# Fitting a minibinder to a Stenotrophomonas HNH domain

How does a helical binder grip a surface where oily side chains sit among acids, next to a loop with exposed backbone? Burying a polar group costs it its water, so the binder must offer something in return. This is the problem posed by our target, an HNH nuclease domain-containing protein from Stenotrophomonas, shown here perhaps as a single domain.

Target: MFRERLIGIEKGCRLTGIEDLRFLRASHIKPWADSTHSERVDGENGLLLAPHADLLFDRGWISFSSSGRLLVSSKIPIDVKNRIGLSLNASLRCGVFSQKQQSFLDFHRDIVFDEPYTREVR

Starting minibinder: MSDEEREREYFRRRLRKIAAKLLYLRKRLAYEFGDDEEARELYEELIKLYKAIVEMLKDDDKLTKSDVKKAIKEFRKLKSKAYKLLEEHESR

Folding the sequences together gives this model.
């Protein structure tokens, strides 16, 4: 239900560009625990993400700005950044989001993203 | 750890993150506005919510999903007010 709706909206991982669904997780933008029943099954409340990207996003080490740029928490240990095998470049352009996806991402930035401030809110 | 305890710990982590963000907003407003009356009411609202969250974290055996949801809603309202004020100031 959620996964099938999400696959109709998203084509691949916003961070890695992988499009082969066998290598992607269906990840809620507004976390399942914080979501209403309708939000939990809303395909626009999701991203397809490669496993490491999913872990980073779900735990608040990364997020996305309203303009589609990657946001990276300053709290990620440098050793992890260097070894994780992903290009965690702040301001990397990760595509555009629908209006509804942007409202869920606003929640993610406010509540999940582990950074005291978010410069891209403007 | 029971499922109920795991859920409360999840919510405590949310409240701690909100508390940290409230401190940042207050600091950001103080830097941009200083003692200006324009931001004074908002400072008071931010401090009030921060204190409420601290009290919830101190007496957490009764922390509920409803308490956290209310705190999130209030935080997002205050954040919206703060960013609107900051946008108007920055456009100068």
């Amino acid at each position: 239900m959620f996964r099938e709706r999400l696959i109709g909206i998203e084509k691949g991982c916003r961070l890695t560009g992988i499009e082969d669904l066998r290598f992607l997780r269906a990840s809620h933008i507004k976390p399942w625990a914080d979501s209403t029943h309708s939000e939990r099954v809303d395909g626009e409340n999701g991203l397809l993400l490669a496993p490491h990207a999913d872990l980073l996003f779900d735990r608040g080490w990364i997020s996305f700005s309203s303009s589609g740029r990657l946001l990276v928490s300053s709290k990620i240990p440098i050793d992890v950044k260097n070894r994780i095998g992903l290009s965690l470049n702040a301001s990397l352009r990760c595509g555009v989001f629908s209006q509804k996806q942007q409202s869920f991402l606003d929640f993610h930035r406010d509540i999940v993203f582990d950074e005291p401030y978010t410069r891209e809110v403007r | 750890m029971s499922d109920e305890e795991r859920e409360r710990e999840y919510f405590r982590r949310r409240l701690r993150k909100i508390a940290a963000k409230l401190l940042y907003l207050r600091k950001r407003l103080a830097y941009e506005f200083g003692d200006d009356e324009e931001a004074r009411e908002l400072y008071e609202e931010l401090i009030k919510l921060y204190k409420a969250i601290v009290e919830m974290l101190k007496d957490d055996d009764k922390l509920t999903k409803s308490d956290v949801k209310k705190a999130i809603k209030e935080f997002r309202k205050l954040k919206s007010k703060a960013y609107k004020l900051l946008e108007e100031h920055e456009s100068r």

Every structure and every effect on binding here comes from computer prediction, not experiment. The binder meets the target with helices 1 and 3. Each design adds substitutions to the incumbent, the best binder so far.

## The rim and helix 3

Binder Tyr10 rests on target Ala33 and hydrogen-bonds to Asp34, while binder Arg28 has no lasting partner. Is Y10F+R28L a predicted downgrade? No, an upgrade, and it becomes the incumbent. Phe10 loses steady contact and Leu28 only grazes target Arg119, but binder Tyr83 and Glu87 now engage target Arg119 and Arg122. The benefit may be indirect, and neither substitution can claim it alone.

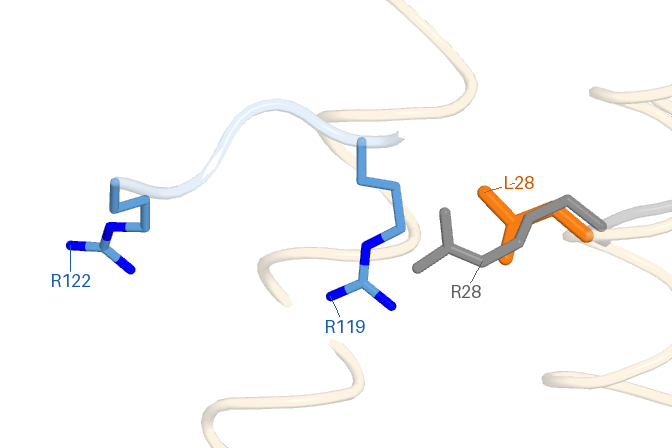
R28L near target Arg119 and Arg122, with the old side chain gray, the new one orange and target residues blue. Dashes in these pictures mark polar contacts in a single prediction; some don't hold up in repeat predictions, and the text doesn't count them.

Binder Tyr24 lies against target Pro116, and binder Lys79 forms salt bridges with target Asp106 and Asp110. Is Y24L+K79W modelled as tighter or looser? Looser. Leu24 keeps the proline, and Trp79 touches it too and hydrogen-bonds to Asp110, but both bridges vanish. A bulky ring may suit these acids poorly, or Tyr24 may be missed.

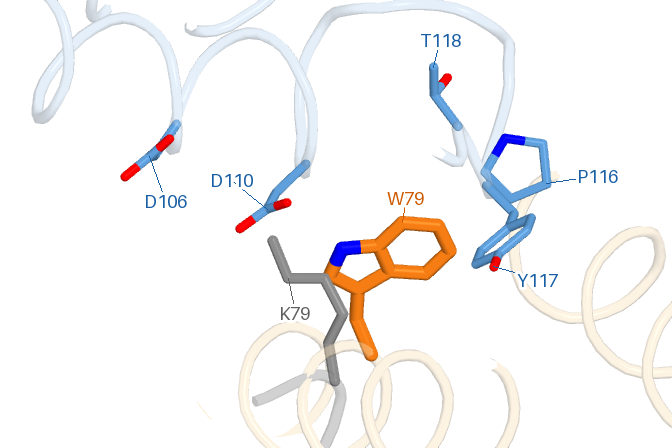
K79W with target Asp106, Asp110 and Pro116.

Binder Ile72 covers target Phe107 and Ile111, and binder Glu90 pairs with target Arg119. Does I72V+E90K gain affinity? No, predicted affinity is about unchanged, so the incumbent stays. Valine reaches both hydrophobic partners, and Lys90 gives up the bridge, which seems dispensable.

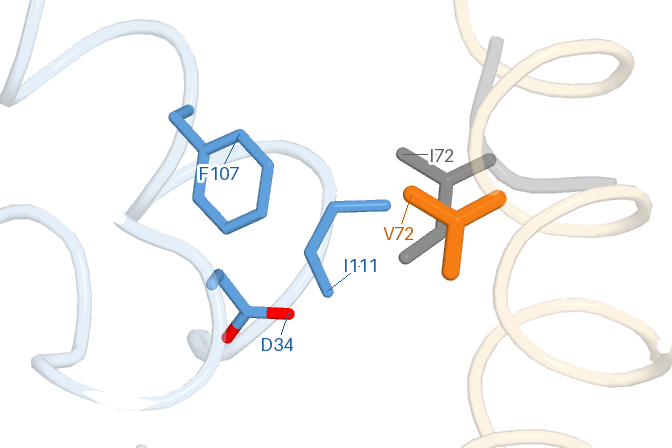
I72V with target Phe107 and Ile111.

Binder Leu86 just brushes target Arg119. Could L86E give a tighter hold? No, the computed hold stays similar. Glu86 bridges to Arg119 while binder Tyr83 shifts to target Arg122. An ion pair at the rim probably earns little more than water already provides.

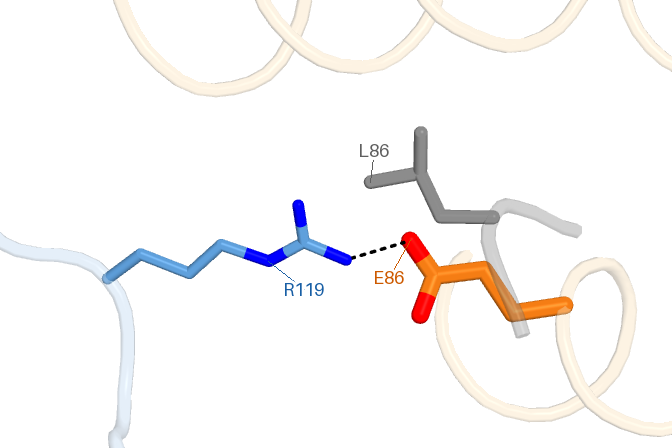
L86E with target Arg119.

## The acidic helix and its adjoining loop

Binder Lys21 hydrogen-bonds to the backbone of target Arg109, Phe113 and Glu115, and binder Leu28 skims target Arg119. Should we expect K21D+L28K to be a downgrade? Yes, a severe one, with no reliable predicted complex. Lysine can donate hydrogen bonds to several carbonyl oxygens where a helix ends. Aspartate, short and negative, would probably repel them.

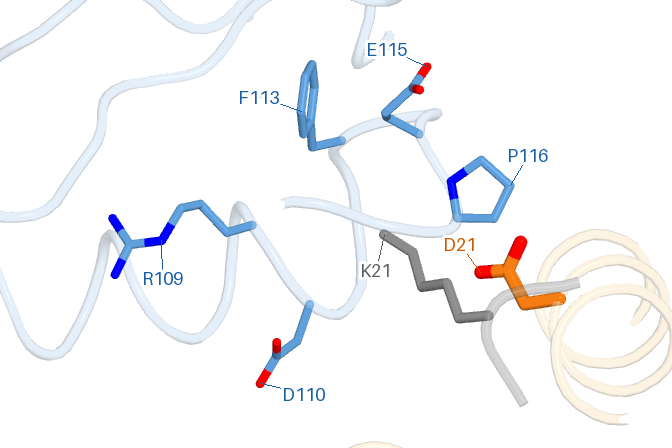
K21D with target Arg109, Asp110, Phe113 and Glu115.

Binder Lys17 bonds to the backbone of target Val112 and leans on Asp114. Binder Arg76 bridges target Asp106 and Asp110 while lying on Phe107. Is K17M+R76Y tighter or looser? Far looser in prediction, with no dependable placement. Two positive charges leave an acidic surface together, and either loss could be responsible.

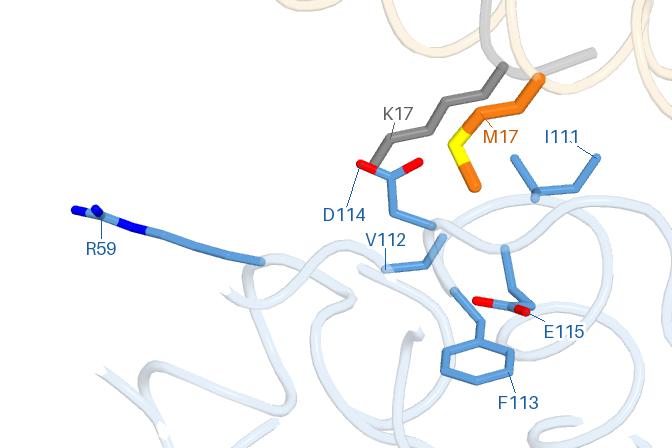
K17M with target Arg59, Val112 and Asp114.

Binder Leu28 and Tyr83 both meet target Arg119, the former only faintly. Does L28K+Y83R improve affinity? No, it is predicted to stay about level. Lys28 grazes target Val121 and Arg83 finds no steady partner. Since L28K is tolerated here, K21D probably caused the earlier collapse.

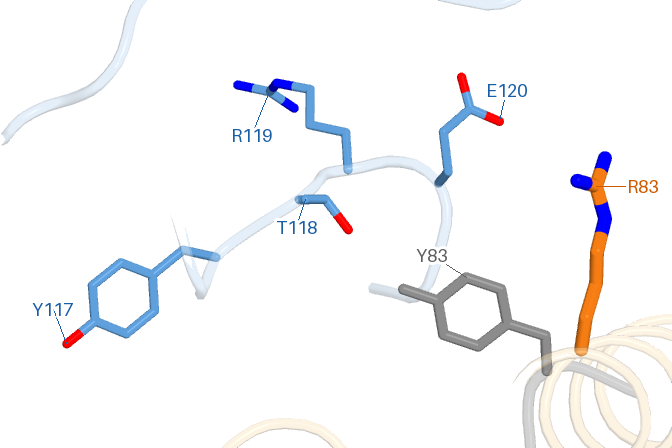
Y83R with target Tyr117 and Arg119.

Binder Ile72 and Arg76 share target Phe107, with the arginine also holding both acids. Could I72V+R76E tighten the grip? No, the predicted hold is much looser and the binder's position uncertain. Valine was tolerated before, so suspicion falls on placing glutamate opposite two aspartates.

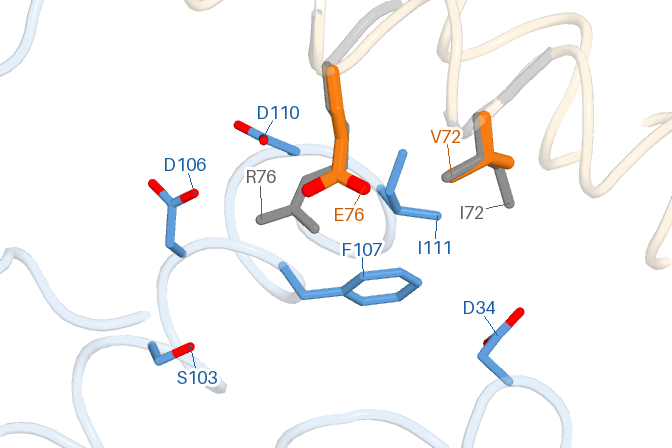
I72V+R76E laid onto the earlier design's pose, with target Asp106, Phe107, Asp110 and Ile111.

Binder Lys21 nestles against the target backbone, whereas binder Glu32 makes no steady contact. Is K21R+E32Y a step down? Yes, the prediction is worse. Arg21 bonds to the backbone of target Arg109, Asp110 and Phe113, but binder Tyr24 leaves target Pro116. Tyr32 remains unengaged, so the likelier cause is that arginine's broad tip fits less neatly than lysine's.

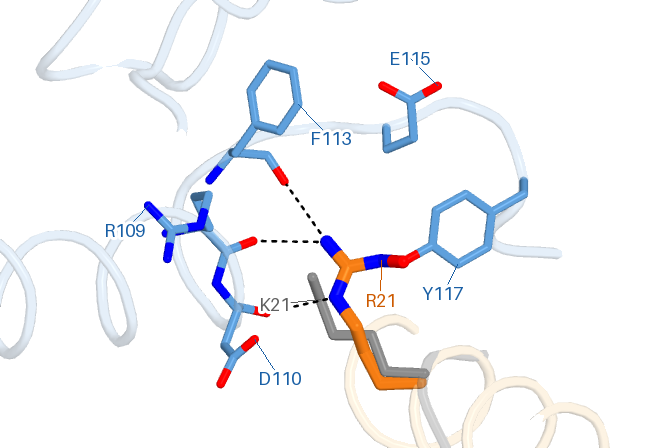
K21R with target Arg109, Asp110 and Phe113, the old binder laid onto the new pose.

Return to binder Tyr24 on target Pro116 and binder Lys79 between the acids. Does Y24L+K79F bind more tightly or more loosely? Much more loosely, by prediction, and no convincing complex emerges. Phenylalanine lacks even tryptophan's hydrogen-bond donor, which may explain the steeper fall, although Y24L accompanies both.

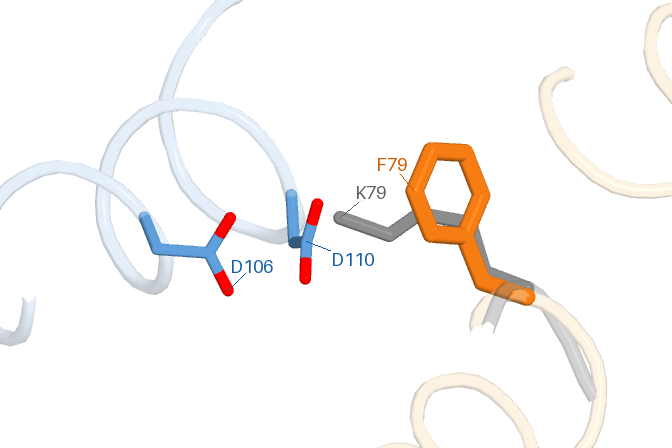
K79F laid onto the earlier design's pose, with target Asp106 and Asp110.

Binder Arg76 spans target Asp106, Phe107 and Asp110. Is R76H alone a gain-of-affinity substitution? No, predicted affinity drops sharply and the docking becomes unreliable. This isolates position 76: histidine, shorter and mostly neutral, presumably cannot hold both acids.

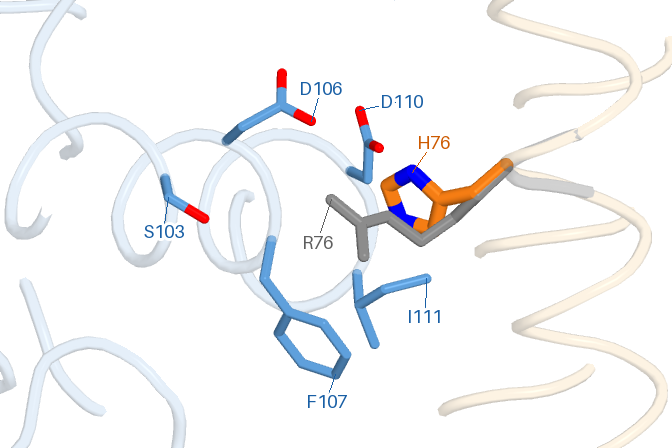
R76H laid onto the earlier design's pose, with target Asp106, Phe107 and Asp110.

Binder Ile72 sits on target Phe107 and Ile111. Could its isomer, in I72L, hold tighter? No, the modelled hold is looser. Leucine keeps both partners, yet binder Tyr83 and Glu87 lose their distant target arginines. Branching near the backbone, shared by isoleucine and valine, may seat the helix better.

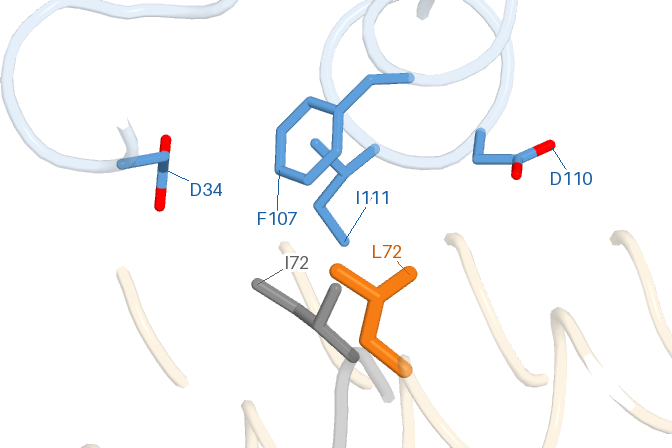
I72L with target Phe107 and Ile111.

## The flanks of the interface

Binder Tyr83 lies along target Arg119. Is Y83W expected to be a downgrade? No, an upgrade, and it takes over as incumbent. Trp83 settles against target Arg122, and binder Phe75 regains target Ile111. A broad indole is plausibly a better surface for arginine's flat, charged tip.

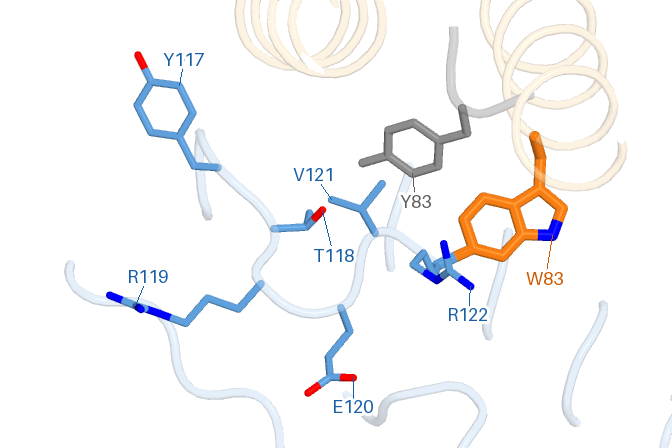
Y83W with target Arg119 and Arg122.

Binder Glu9 has no steady partner, while binder Arg14 bridges target Asp34 and touches Ile111. Is E9A+R14H tighter or looser? Much tighter, as computed, and both substitutions are carried forward. His14 hydrogen-bonds to Asp34 and keeps Ile111. Binder Phe10 now covers target Pro31 and Ala33, and binder Phe11 joins it on Ala33. The shorter histidine may let helix 1 approach, though Ala9, without steady contacts, could help by favoring the helix.

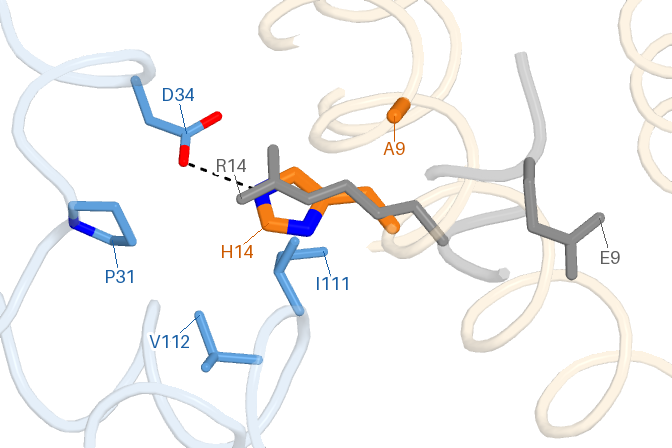
E9A+R14H with target Pro31, Asp34 and Ile111.

Binder Phe10 now rests on target Pro31 and Ala33, and binder Glu87 has no lasting contact. Does F10L+E87D raise affinity? No, it lowers predicted affinity. Asp87 gains a bridge to target Arg122, but Leu10 only skims the patch, suggesting that the ring's coverage matters.

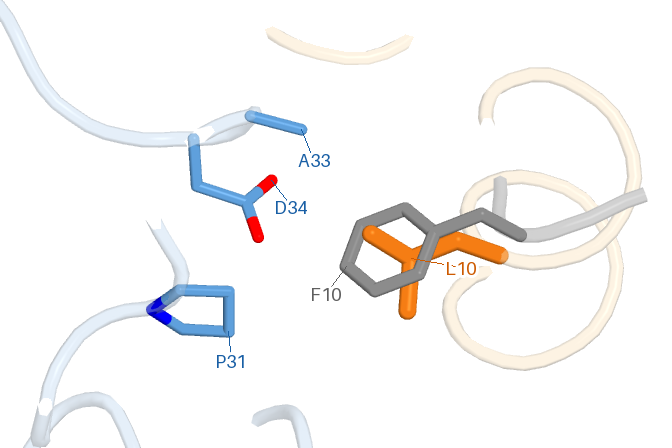
F10L with target Pro31, Ala33 and Asp34.

What of Phe10 on that patch together with binder Leu86, which brushes target Arg119: could F10L+L86E strengthen the hold? No, it is predicted to loosen. Leu10 again makes glancing contact, and Glu86 grazes target Tyr117. With L86E neutral earlier, F10L is the probable common cause.

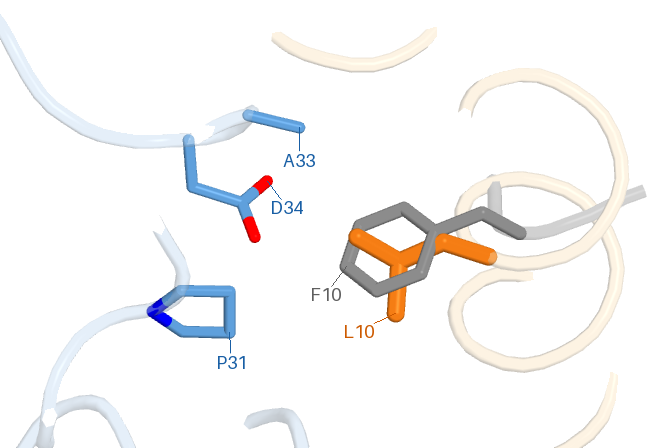
F10L beside target Pro31, Ala33 and Asp34.

Neither binder Asp3 nor Leu15 steadily touches the target. Is D3E+L15G a downgrade? Yes, a large predicted one. Glu3 bridges to target Arg40, but binder His14 loses target Asp34 and Ile111, and binder Phe11 leaves target Ala33. Flexible glycine may unsettle helix 1, although the pair is not separated.

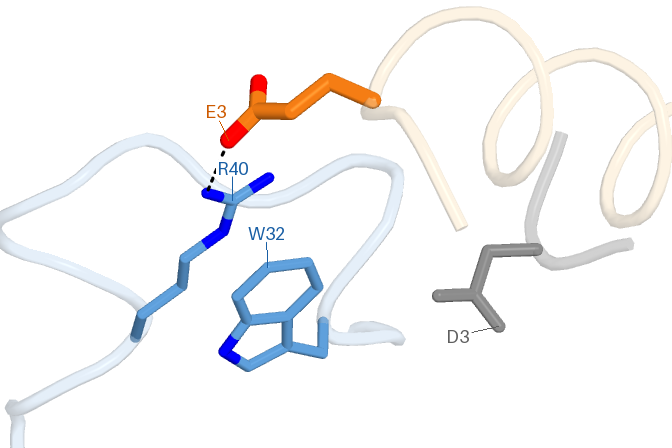
D3E with target Trp32 and Arg40, the old binder laid onto the new pose.

Binder Lys79 now bridges only target Asp110, and Leu86 still skims target Arg119. Is K79L+L86E tighter or looser? Neither; predicted affinity roughly matches the incumbent's, which stays. Leu79 rests on Asp110, Glu86 bridges Arg119, and binder Leu25 and Leu28 reach target Tyr117. The charge at 79 seems expendable here, though the new contacts may compensate.

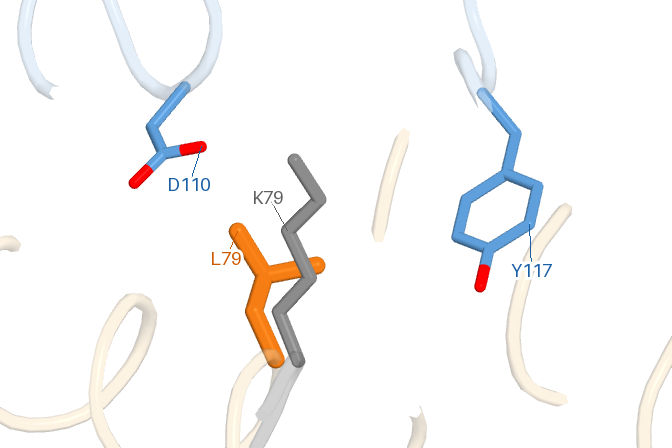
K79L with target Asp110 and Tyr117.

## What this target wants from a binder

The best design carries E9A+Y10F+R14H+R28L+Y83W and is predicted to bind far better than the start, with a confidently modelled interface.

Final minibinder: MSDEERERAFFRRHLRKIAAKLLYLRKLLAYEFGDDEEARELYEELIKLYKAIVEMLKDDDKLTKSDVKKAIKEFRKLKSKAWKLLEEHESR

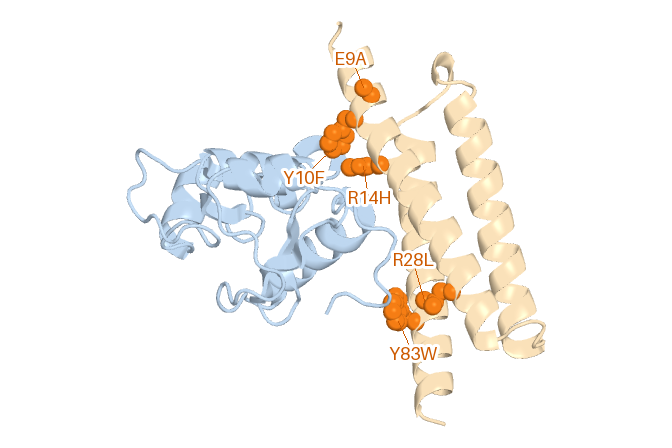
The final complex, with the target pale blue, the binder pale orange and side chains that differ from the start as orange spheres.

The predictions favor two positive anchors on the binder: Arg76 across target Asp106 and Asp110, and Lys21 against the backbone where that helix ends. Binder Lys17 adds backbone bonds, though it was never changed alone. Nearby, target Phe107 and Ile111 suit isoleucine or valine at binder position 72, with Ile18 and Phe75 also covering Ile111.

On one flank, the predictions favor binder Phe10 over target Pro31 and Ala33, and His14, introduced with Ala9, beside target Asp34. On the other, they favor binder Trp83 by the target's arginines, ending up on Arg119, and retain binder Tyr24 on target Pro116 and Tyr117.

They argue against replacing either anchor, against leucine at 10 or 72, and, less certainly, against aromatic rings at 79 or glycine within helix 1. Extra salt bridges at the rim bring no evident predicted gain.